The site considered here, on a cysteine methyltransferase from Gammaproteobacteria, poses a problem of mixed chemistry. Leucine, proline and tyrosine side chains lie among amides and charges of both signs, spread over helices and loops. A nanobody must cover the nonpolar surface while compensating the polar groups for any water it displaces.

Target sequence: MKHDDQLRIYSVLNAIPSGLVTSYGCVATLAQLPRGARQVGRLLSQLPAETTLPWHRVLRADGAIAFPQNSPSYRRQLQQLESEGVTVTQGRVDLSEFGWKG

Starting nanobody: QVQLVESGGGLVQPGGSLRLSCAASRSSSRFLLVGWYRQAPGKERESVASHSFGGSTDYADSVKGRFTISRDNAKNTVYLQMNSLKPEDTAVYYCTTVSLTTVKQSWGQGTQVTVSS

The two are predicted to dock like this:
């Protein structure tokens, strides 16, 4: 992934407000990387554990948390979303209610 | 403030090699991205090589297979190994970093690389 693409993805990620969520595909589109949803997912999975970038606000297109239920990453994302007032039901967030449009 | 200091530039014949170094002034700084850009006279600055936090690298097509970016986190130093240099590689080379927390690029002052017979 090119340096400028990574910078744009990080900038989009940093702009997602607390209490709202978006999809990997929306992040990719806003970062001018069409069809880049899988690349966004890979980049976010490589973030350091101590990051303050809000990777937890990024979900699948259907609002699902992308990690296996009962994985440590799933539990961490769920906790961070709930602490921001985002309702998670059976691993899914209602994007009509909590979706960030950019 | 992070200050970046490049070194290792100079004059070299076509086919030669150079190794650029970039030292960050604050050893405690952590970076999401490090990279090298270059700017030839009358041209826009372009990305040459990138090294992500996770270790992935990316290169401009024009340097792929000839240039290698590497990173020494213990020394907070980024390197660019440049092999098989061509006159078209003549430029000022800039080190750049994106901090872990601010998502802002920091830039070095640049080091001149001149490839000429």
């Amino acid at each position: 992934m090119k340096h400028d693409d990574q910078l744009r993805i990080y900038s989009v990620l940093n702009a997602i407000p607390s209490g709202l969520v978006t999809s990997y595909g929306c992040v990719a589109t806003l970062a001018q990387l069409p069809r880049g949803a899988r690349q966004v997912g890979r980049l976010l999975s490589q973030l350091p554990a101590e990051t303050t970038l809000p990777w937890h606000r990024v979900l699948r297109a259907d609002g699902a948390i992308a990690f296996p239920q009962n994985s440590p990453s799933y539990r961490r994302q769920l906790q961070q979303l709930e602490s921001e007032g985002v309702t998670v039901t059976q691993g899914r967030v209602d994007l009509s209610e909590f979706g960030w449009k950019g | 403030q992070v200050q970046l200091v490049e070194s290792g530039g100079g004059l070299v014949q076509p086919g030669g090699s150079l190794r650029l170094s970039c030292a960050a002034s604050r050893s405690s700084s952590r970076f999401l991205l490090v990279g090298w850009y270059r700017q030839a006279p009358g041209k826009e600055r372009e990305s040459v090589a990138s090294h992500s936090f996770g270790g992935s690298t990316d290169y401009a097509d024009s340097v792929k297979g000839r240039f290698t970016i590497s990173r020494d986190n213990a020394k907070n130093t980024v390197y660019l190994q440049m092999n098989s240099l061509k006159p078209e590689d003549t430029a000022v080379y800039y080190c750049t970093t994106v901090s872990l927390t601010t998502v802002k690029q920091s830039w070095g002052q640049g080091t001149q690389v001149t490839v000429s017979s």

In the starting model, binder L33, Y37 and S50 surround target H3, while binder L32 and V103 cover target Y10 and L53. Binder R30, F53 and L100 meet the target loop containing P48 and E50.

All structures and effects come from computation, and none has been measured in the laboratory. Each design is compared with the baseline, the best design up to that point. Numbering is sequential along each chain, and residues belong to the binder unless assigned to the target.

## Design 1: position 34

V34P, in CDR1, scores below the starting design. Both valine and proline only graze target H3, but nearby L32 loses target Y10, which F53 now touches. Proline restricts the backbone and removes an amide hydrogen, so it may act by displacing its neighbours.

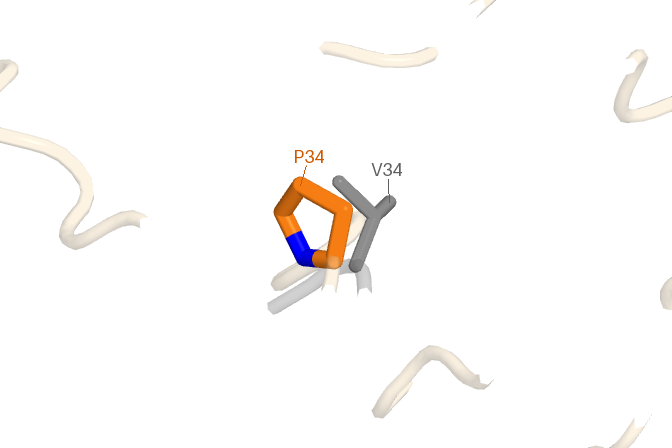
V34P, with the old side chain gray and the new one orange; target residues, blue in other close-ups, are too distant to be drawn. Throughout, dashed lines are the polar contacts of just the one model drawn; the description keeps to bonds found in a majority of the models.

## Design 2: positions 52 and 98

With S52I/V98L, the modelled interface deteriorates sharply. In the baseline, S52 in CDR2 lies lightly against target Q6 and Q46, and V98 in CDR3 rests on target L7. The variant cannot be placed reliably on the target. Crowding by either larger side chain is plausible, but their effects cannot be separated.

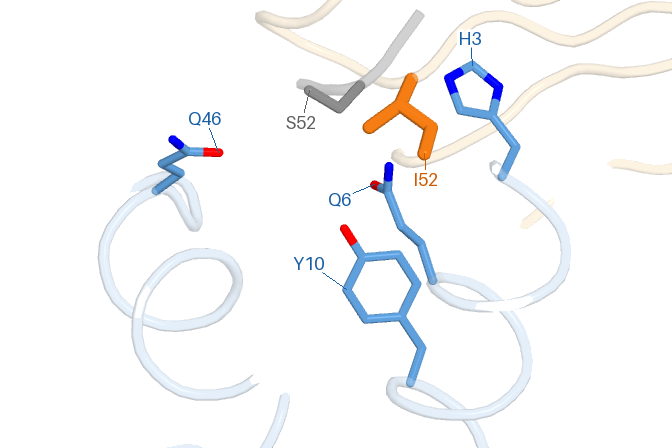
S52I with target H3, Q6, Y10 and Q46.

## Design 3: positions 52 and 100

S52N/L100T scores above the baseline, and both substitutions are carried forward. N52 forms a hydrogen bond to target Q6 that serine did not make, probably because the amide reaches farther. In CDR3, T100 retains leucine's contacts with target P48 and E50, gives up target T51, and adds a main-chain hydrogen bond with target T52. Either change could account for the gain.

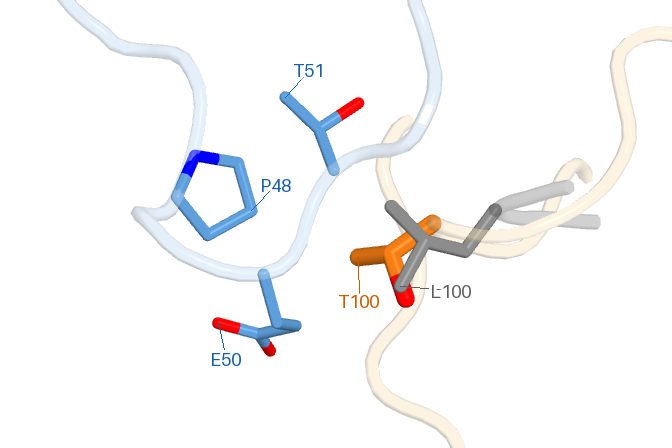
L100T with target P48, E50 and T51.

## Design 4: positions 33 and 35

The CDR1 pair L33E/G35E scores far below the baseline. L33 previously lay against target H3 and Q6, with G35 just touching the same histidine; no dependable binding geometry now emerges. Burying two carboxylates in space shaped for leucine and glycine is likely to be costly.

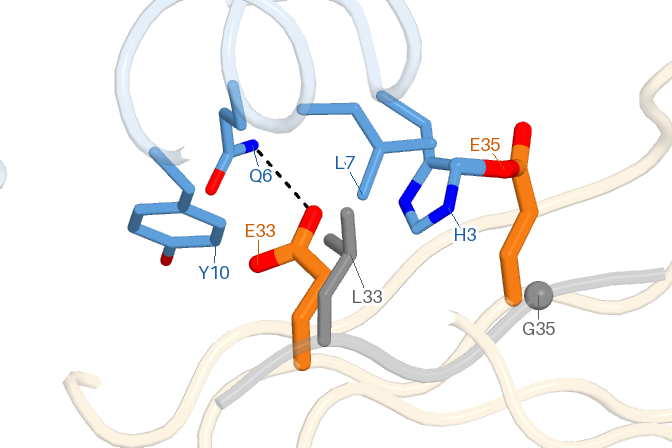
L33E/G35E with target H3, Q6, L7 and Y10.

## Design 5: position 30

R30Q, in CDR1, scores about level with the baseline and is not retained. The salt bridge to target E50 disappears, and glutamine finds no steady partner, while N52 and S56 gain hydrogen bonds to target Q46. The bridge may contribute little, or these bonds may offset its loss.

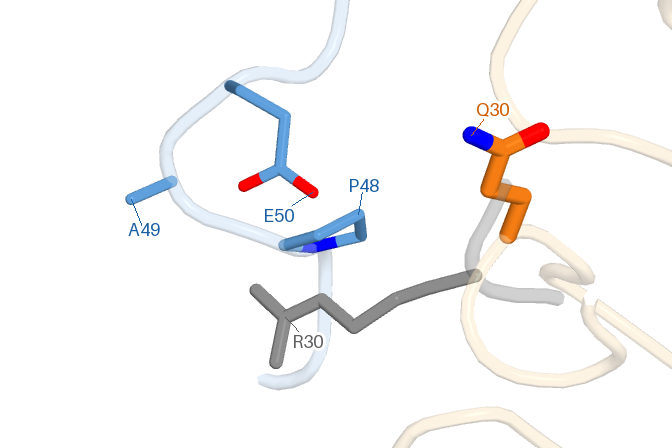
R30Q with target P48, A49 and E50.

## Design 6: positions 32 and 33

The modelled interface deteriorates with L32I/L33I. I33 keeps leucine's contacts with target H3 and Q6, whereas I32 holds target Y10, L47 and P48 but loses L53. Hydrophobicity is hardly altered, which points to shape: isoleucine branches closer to the backbone and may fit one or both positions less well.

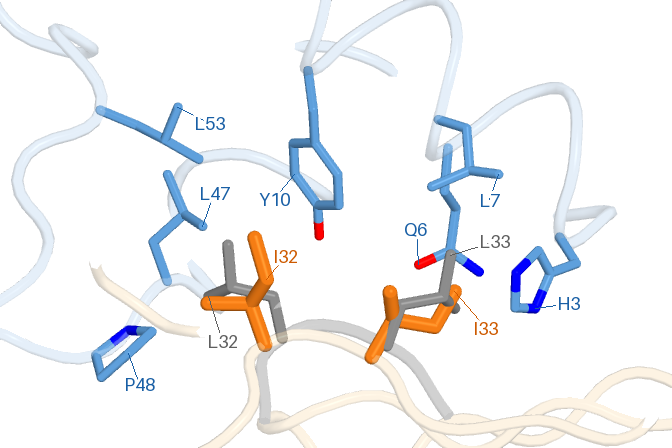
L32I/L33I with target H3, Q6, Y10, L47, P48 and L53.

## Design 7: position 101

T101Y, in CDR3, leaves the modelled interface about as good as before, and the baseline stands. Threonine skims target T52, and tyrosine only brushes target E50 and T52. The ring apparently finds little surface to bury at this edge of the site.

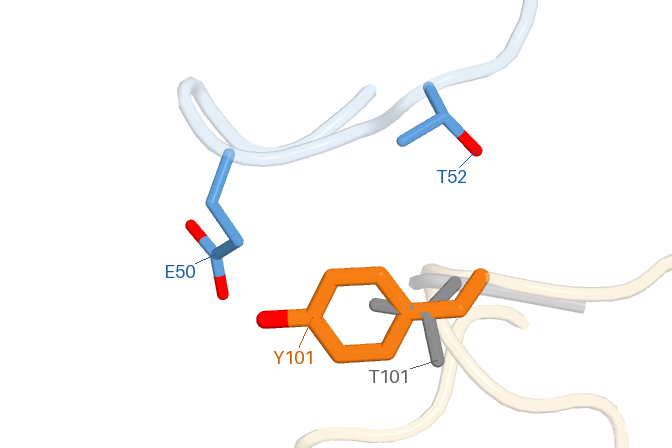
T101Y with target E50 and T52.

## Design 8: positions 32 and 34

L32F/V34I scores below the baseline. F32 keeps target Y10, P48 and L53 and exchanges target L47 for T51, while position 34 remains marginal to target H3. T100 loses its packing against target P48 and E50, suggesting that added bulk in CDR1 disturbs the fit of CDR3 on that loop.

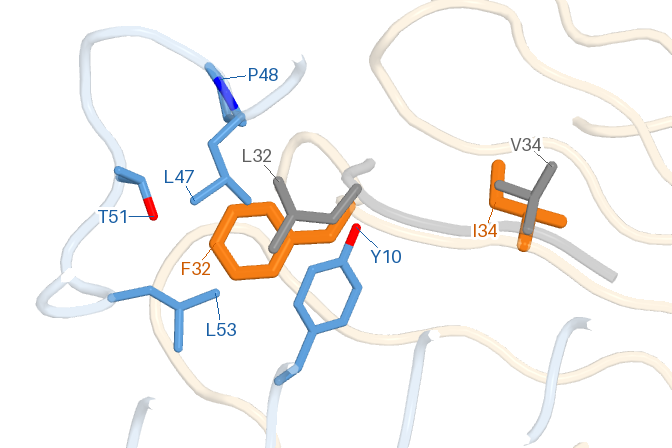
L32F/V34I with target Y10, L47, P48, T51 and L53.

## Design 9: positions 33 and 105

A large deterioration of the modelled interface follows L33Y/Q105D. In the baseline, both residues engage target H3, L33 by packing and Q105 in CDR3 by a hydrogen bond. The nanobody now shifts, bringing both positions onto target P72, with D105 hydrogen-bonded to target S73. Y37, N52 and D58 lose contacts at the original site, consistent with a disrupted fit around the histidine.

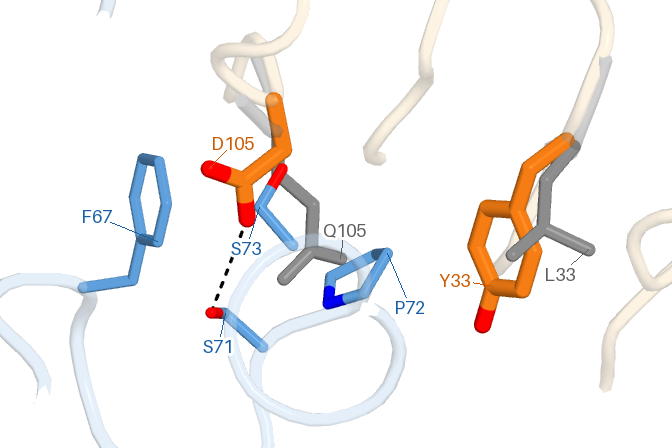
L33Y/Q105D with target F67, S71, P72 and S73, the old binder superimposed on the new pose.

## Design 10: position 53

F53K, in CDR2, scores below the baseline. Lysine still touches target P48, but R30 loses its salt bridge to target E50, and T100 no longer lies against target P48 and E50. Aromatic rings pair well with proline, so phenylalanine may support this loop better than a flexible, charged chain.

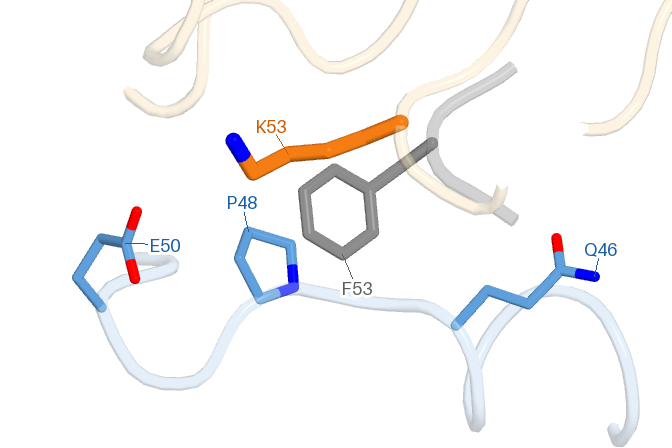
F53K with target Q46, P48 and E50.

## Design 11: position 56

The modelled interface improves with S56D, which joins the baseline. This CDR2 serine had no persistent partner, whereas aspartate forms a salt bridge with target R42 and a hydrogen bond with target Q46. N52 also bonds to that glutamine, and L33 reaches target Y10. The gain belongs to a single substitution and probably reflects a carboxylate placed beside two donors on a target helix.

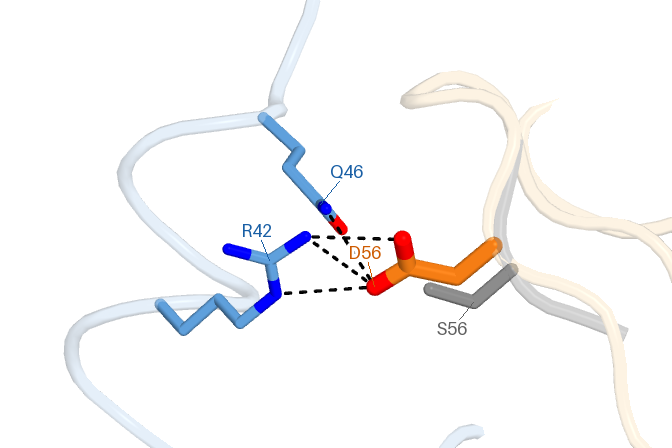
S56D with target R42 and Q46.

## Design 12: position 98

V98R scores far below the baseline. Valine at this stage only grazes target L7; arginine presses against target L7 and Y10, and S50 loses its hydrogen bond to target H3. The added contact probably comes at the price of forcing a large, charged group against mostly nonpolar surface.

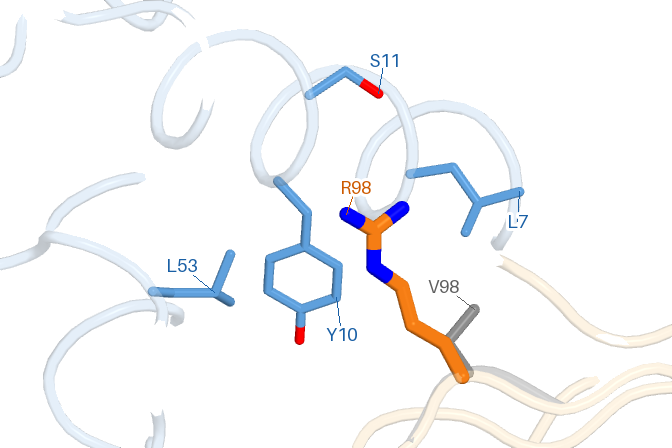
V98R with target L7, Y10, S11 and L53.

## Design 13: positions 99 and 103

The CDR3 pair S99D/V103N improves the modelled interface and becomes the new baseline. V103 rested on target Y10 and N14, whereas N103 lies against target L53 and hydrogen-bonds to target T52. T100 gains a hydrogen bond to target E50, which T101 now also touches. D99, like serine before it, has no stable target contact. N103 thus offers the more direct explanation, although D99 could influence the shape of the loop.

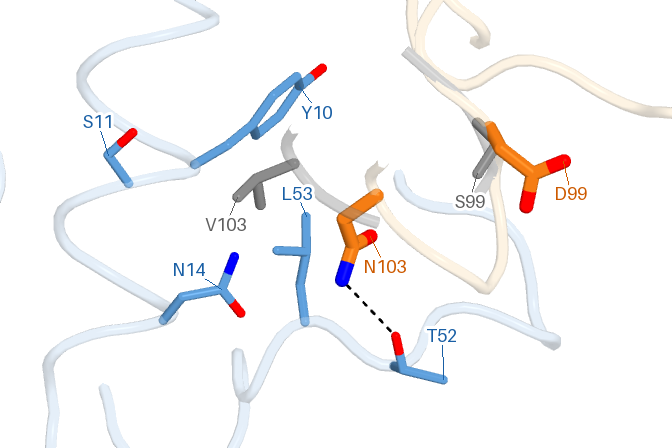
S99D/V103N with target Y10, S11, N14, T52 and L53.

## Design 14: positions 32 and 103

L32V/N103S scores far below the baseline. V32 keeps target Y10 and P48 but trades target L53 for L47. S103 still touches target L53 but lacks the hydrogen bond to target T52, and T100 loses its bond to target E50. Both side chains are shorter, so insufficient reach at either position could be responsible.

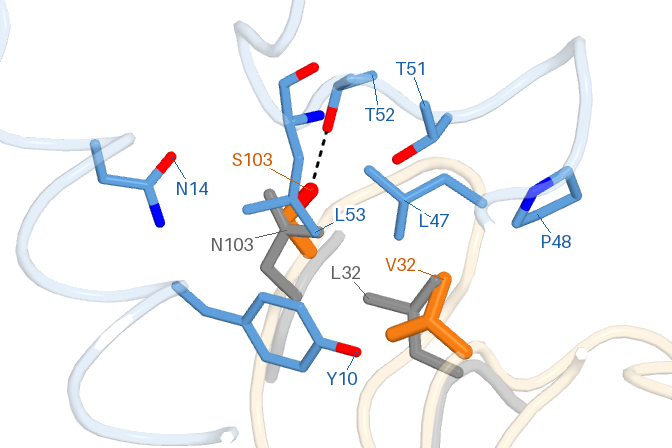
L32V/N103S with target Y10, L47, P48, T52 and L53.

## Design 15: positions 33 and 100

With L33T/T100K, the modelled interface deteriorates markedly. T33 hydrogen-bonds to target H3 and Q6 but surrenders leucine's contacts with target L7 and Y10. K100 forms a salt bridge with target E50 as R30 loses its own, and L32 parts from target L53. The new polar interactions seem not to repay the lost ones and the reduced nonpolar packing.

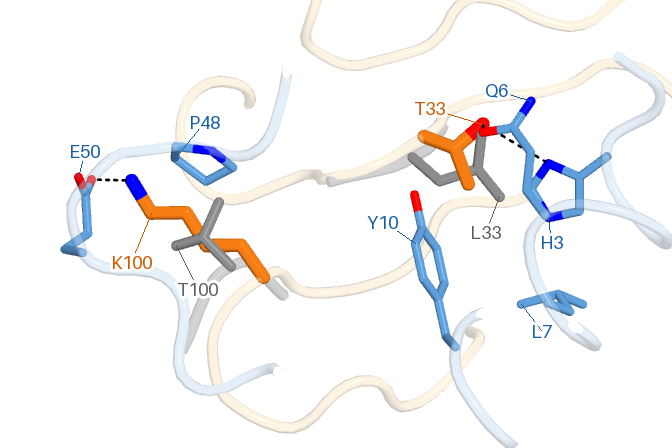
L33T/T100K with target H3, Q6, L7, Y10, P48 and E50.

## Design 16: positions 33 and 54

L33D/G54Q scores far below the baseline. L33 had spanned target H3, Q6, L7 and Y10, and G54 in CDR2 had just reached target Q46. The variant's placement is too uncertain for contacts to be assigned. A short carboxylate is probably a poor replacement for leucine here, and removing glycine may also strain CDR2.

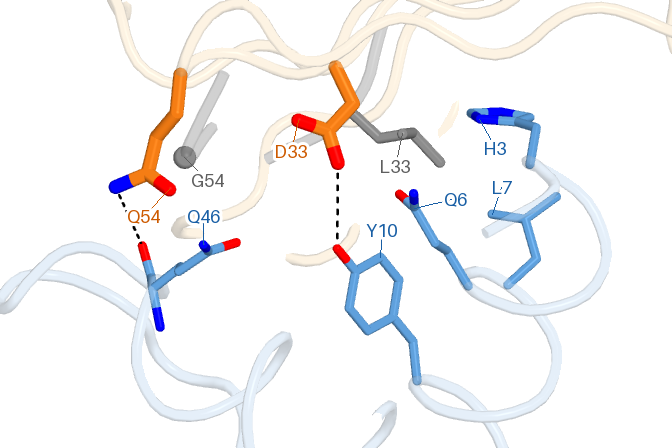
L33D/G54Q with target H3, Q6, L7, Y10 and Q46.

## The final design and the target's preferences

The best design carries S52N/S56D/S99D/L100T/V103N. It scores far above the starting nanobody, and its interface is predicted with confidence.

Final sequence: QVQLVESGGGLVQPGGSLRLSCAASRSSSRFLLVGWYRQAPGKERESVASHNFGGDTDYADSVKGRFTISRDNAKNTVYLQMNSLKPEDTAVYYCTTVDTTTNKQSWGQGTQVTVSS

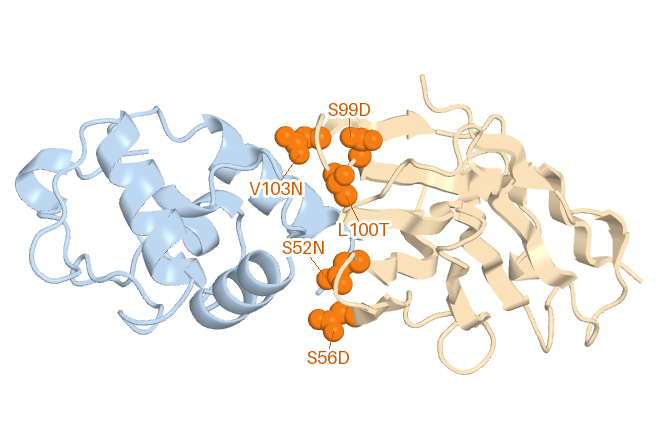
The final complex, with the target pale blue, the binder pale orange and the side chains that differ from the start as orange spheres.

The predictions favor a nonpolar centre bordered by well-matched polar groups. Leucine is preferred at position 32, against target Y10, P48 and L53, and at position 33, against target H3, Q6, L7 and Y10. Every design replacing either scores lower, although each includes a second substitution. Phenylalanine suits position 53, beside target P48, better than lysine. Y37, S50 and D58 hold the target's N-terminal end, with alternatives untested.

Around this centre, the clearest preference is for aspartate at 56, facing target R42 and Q46. Paired substitutions also support asparagine at 52 for target Q6 and Q46, threonine at 100 for target E50, and asparagine at 103 for target T52. The models argue against charge or altered shape at the central leucines, proline at 34 and added bulk at 98, favoring instead compact polar side chains where a target partner lies within reach.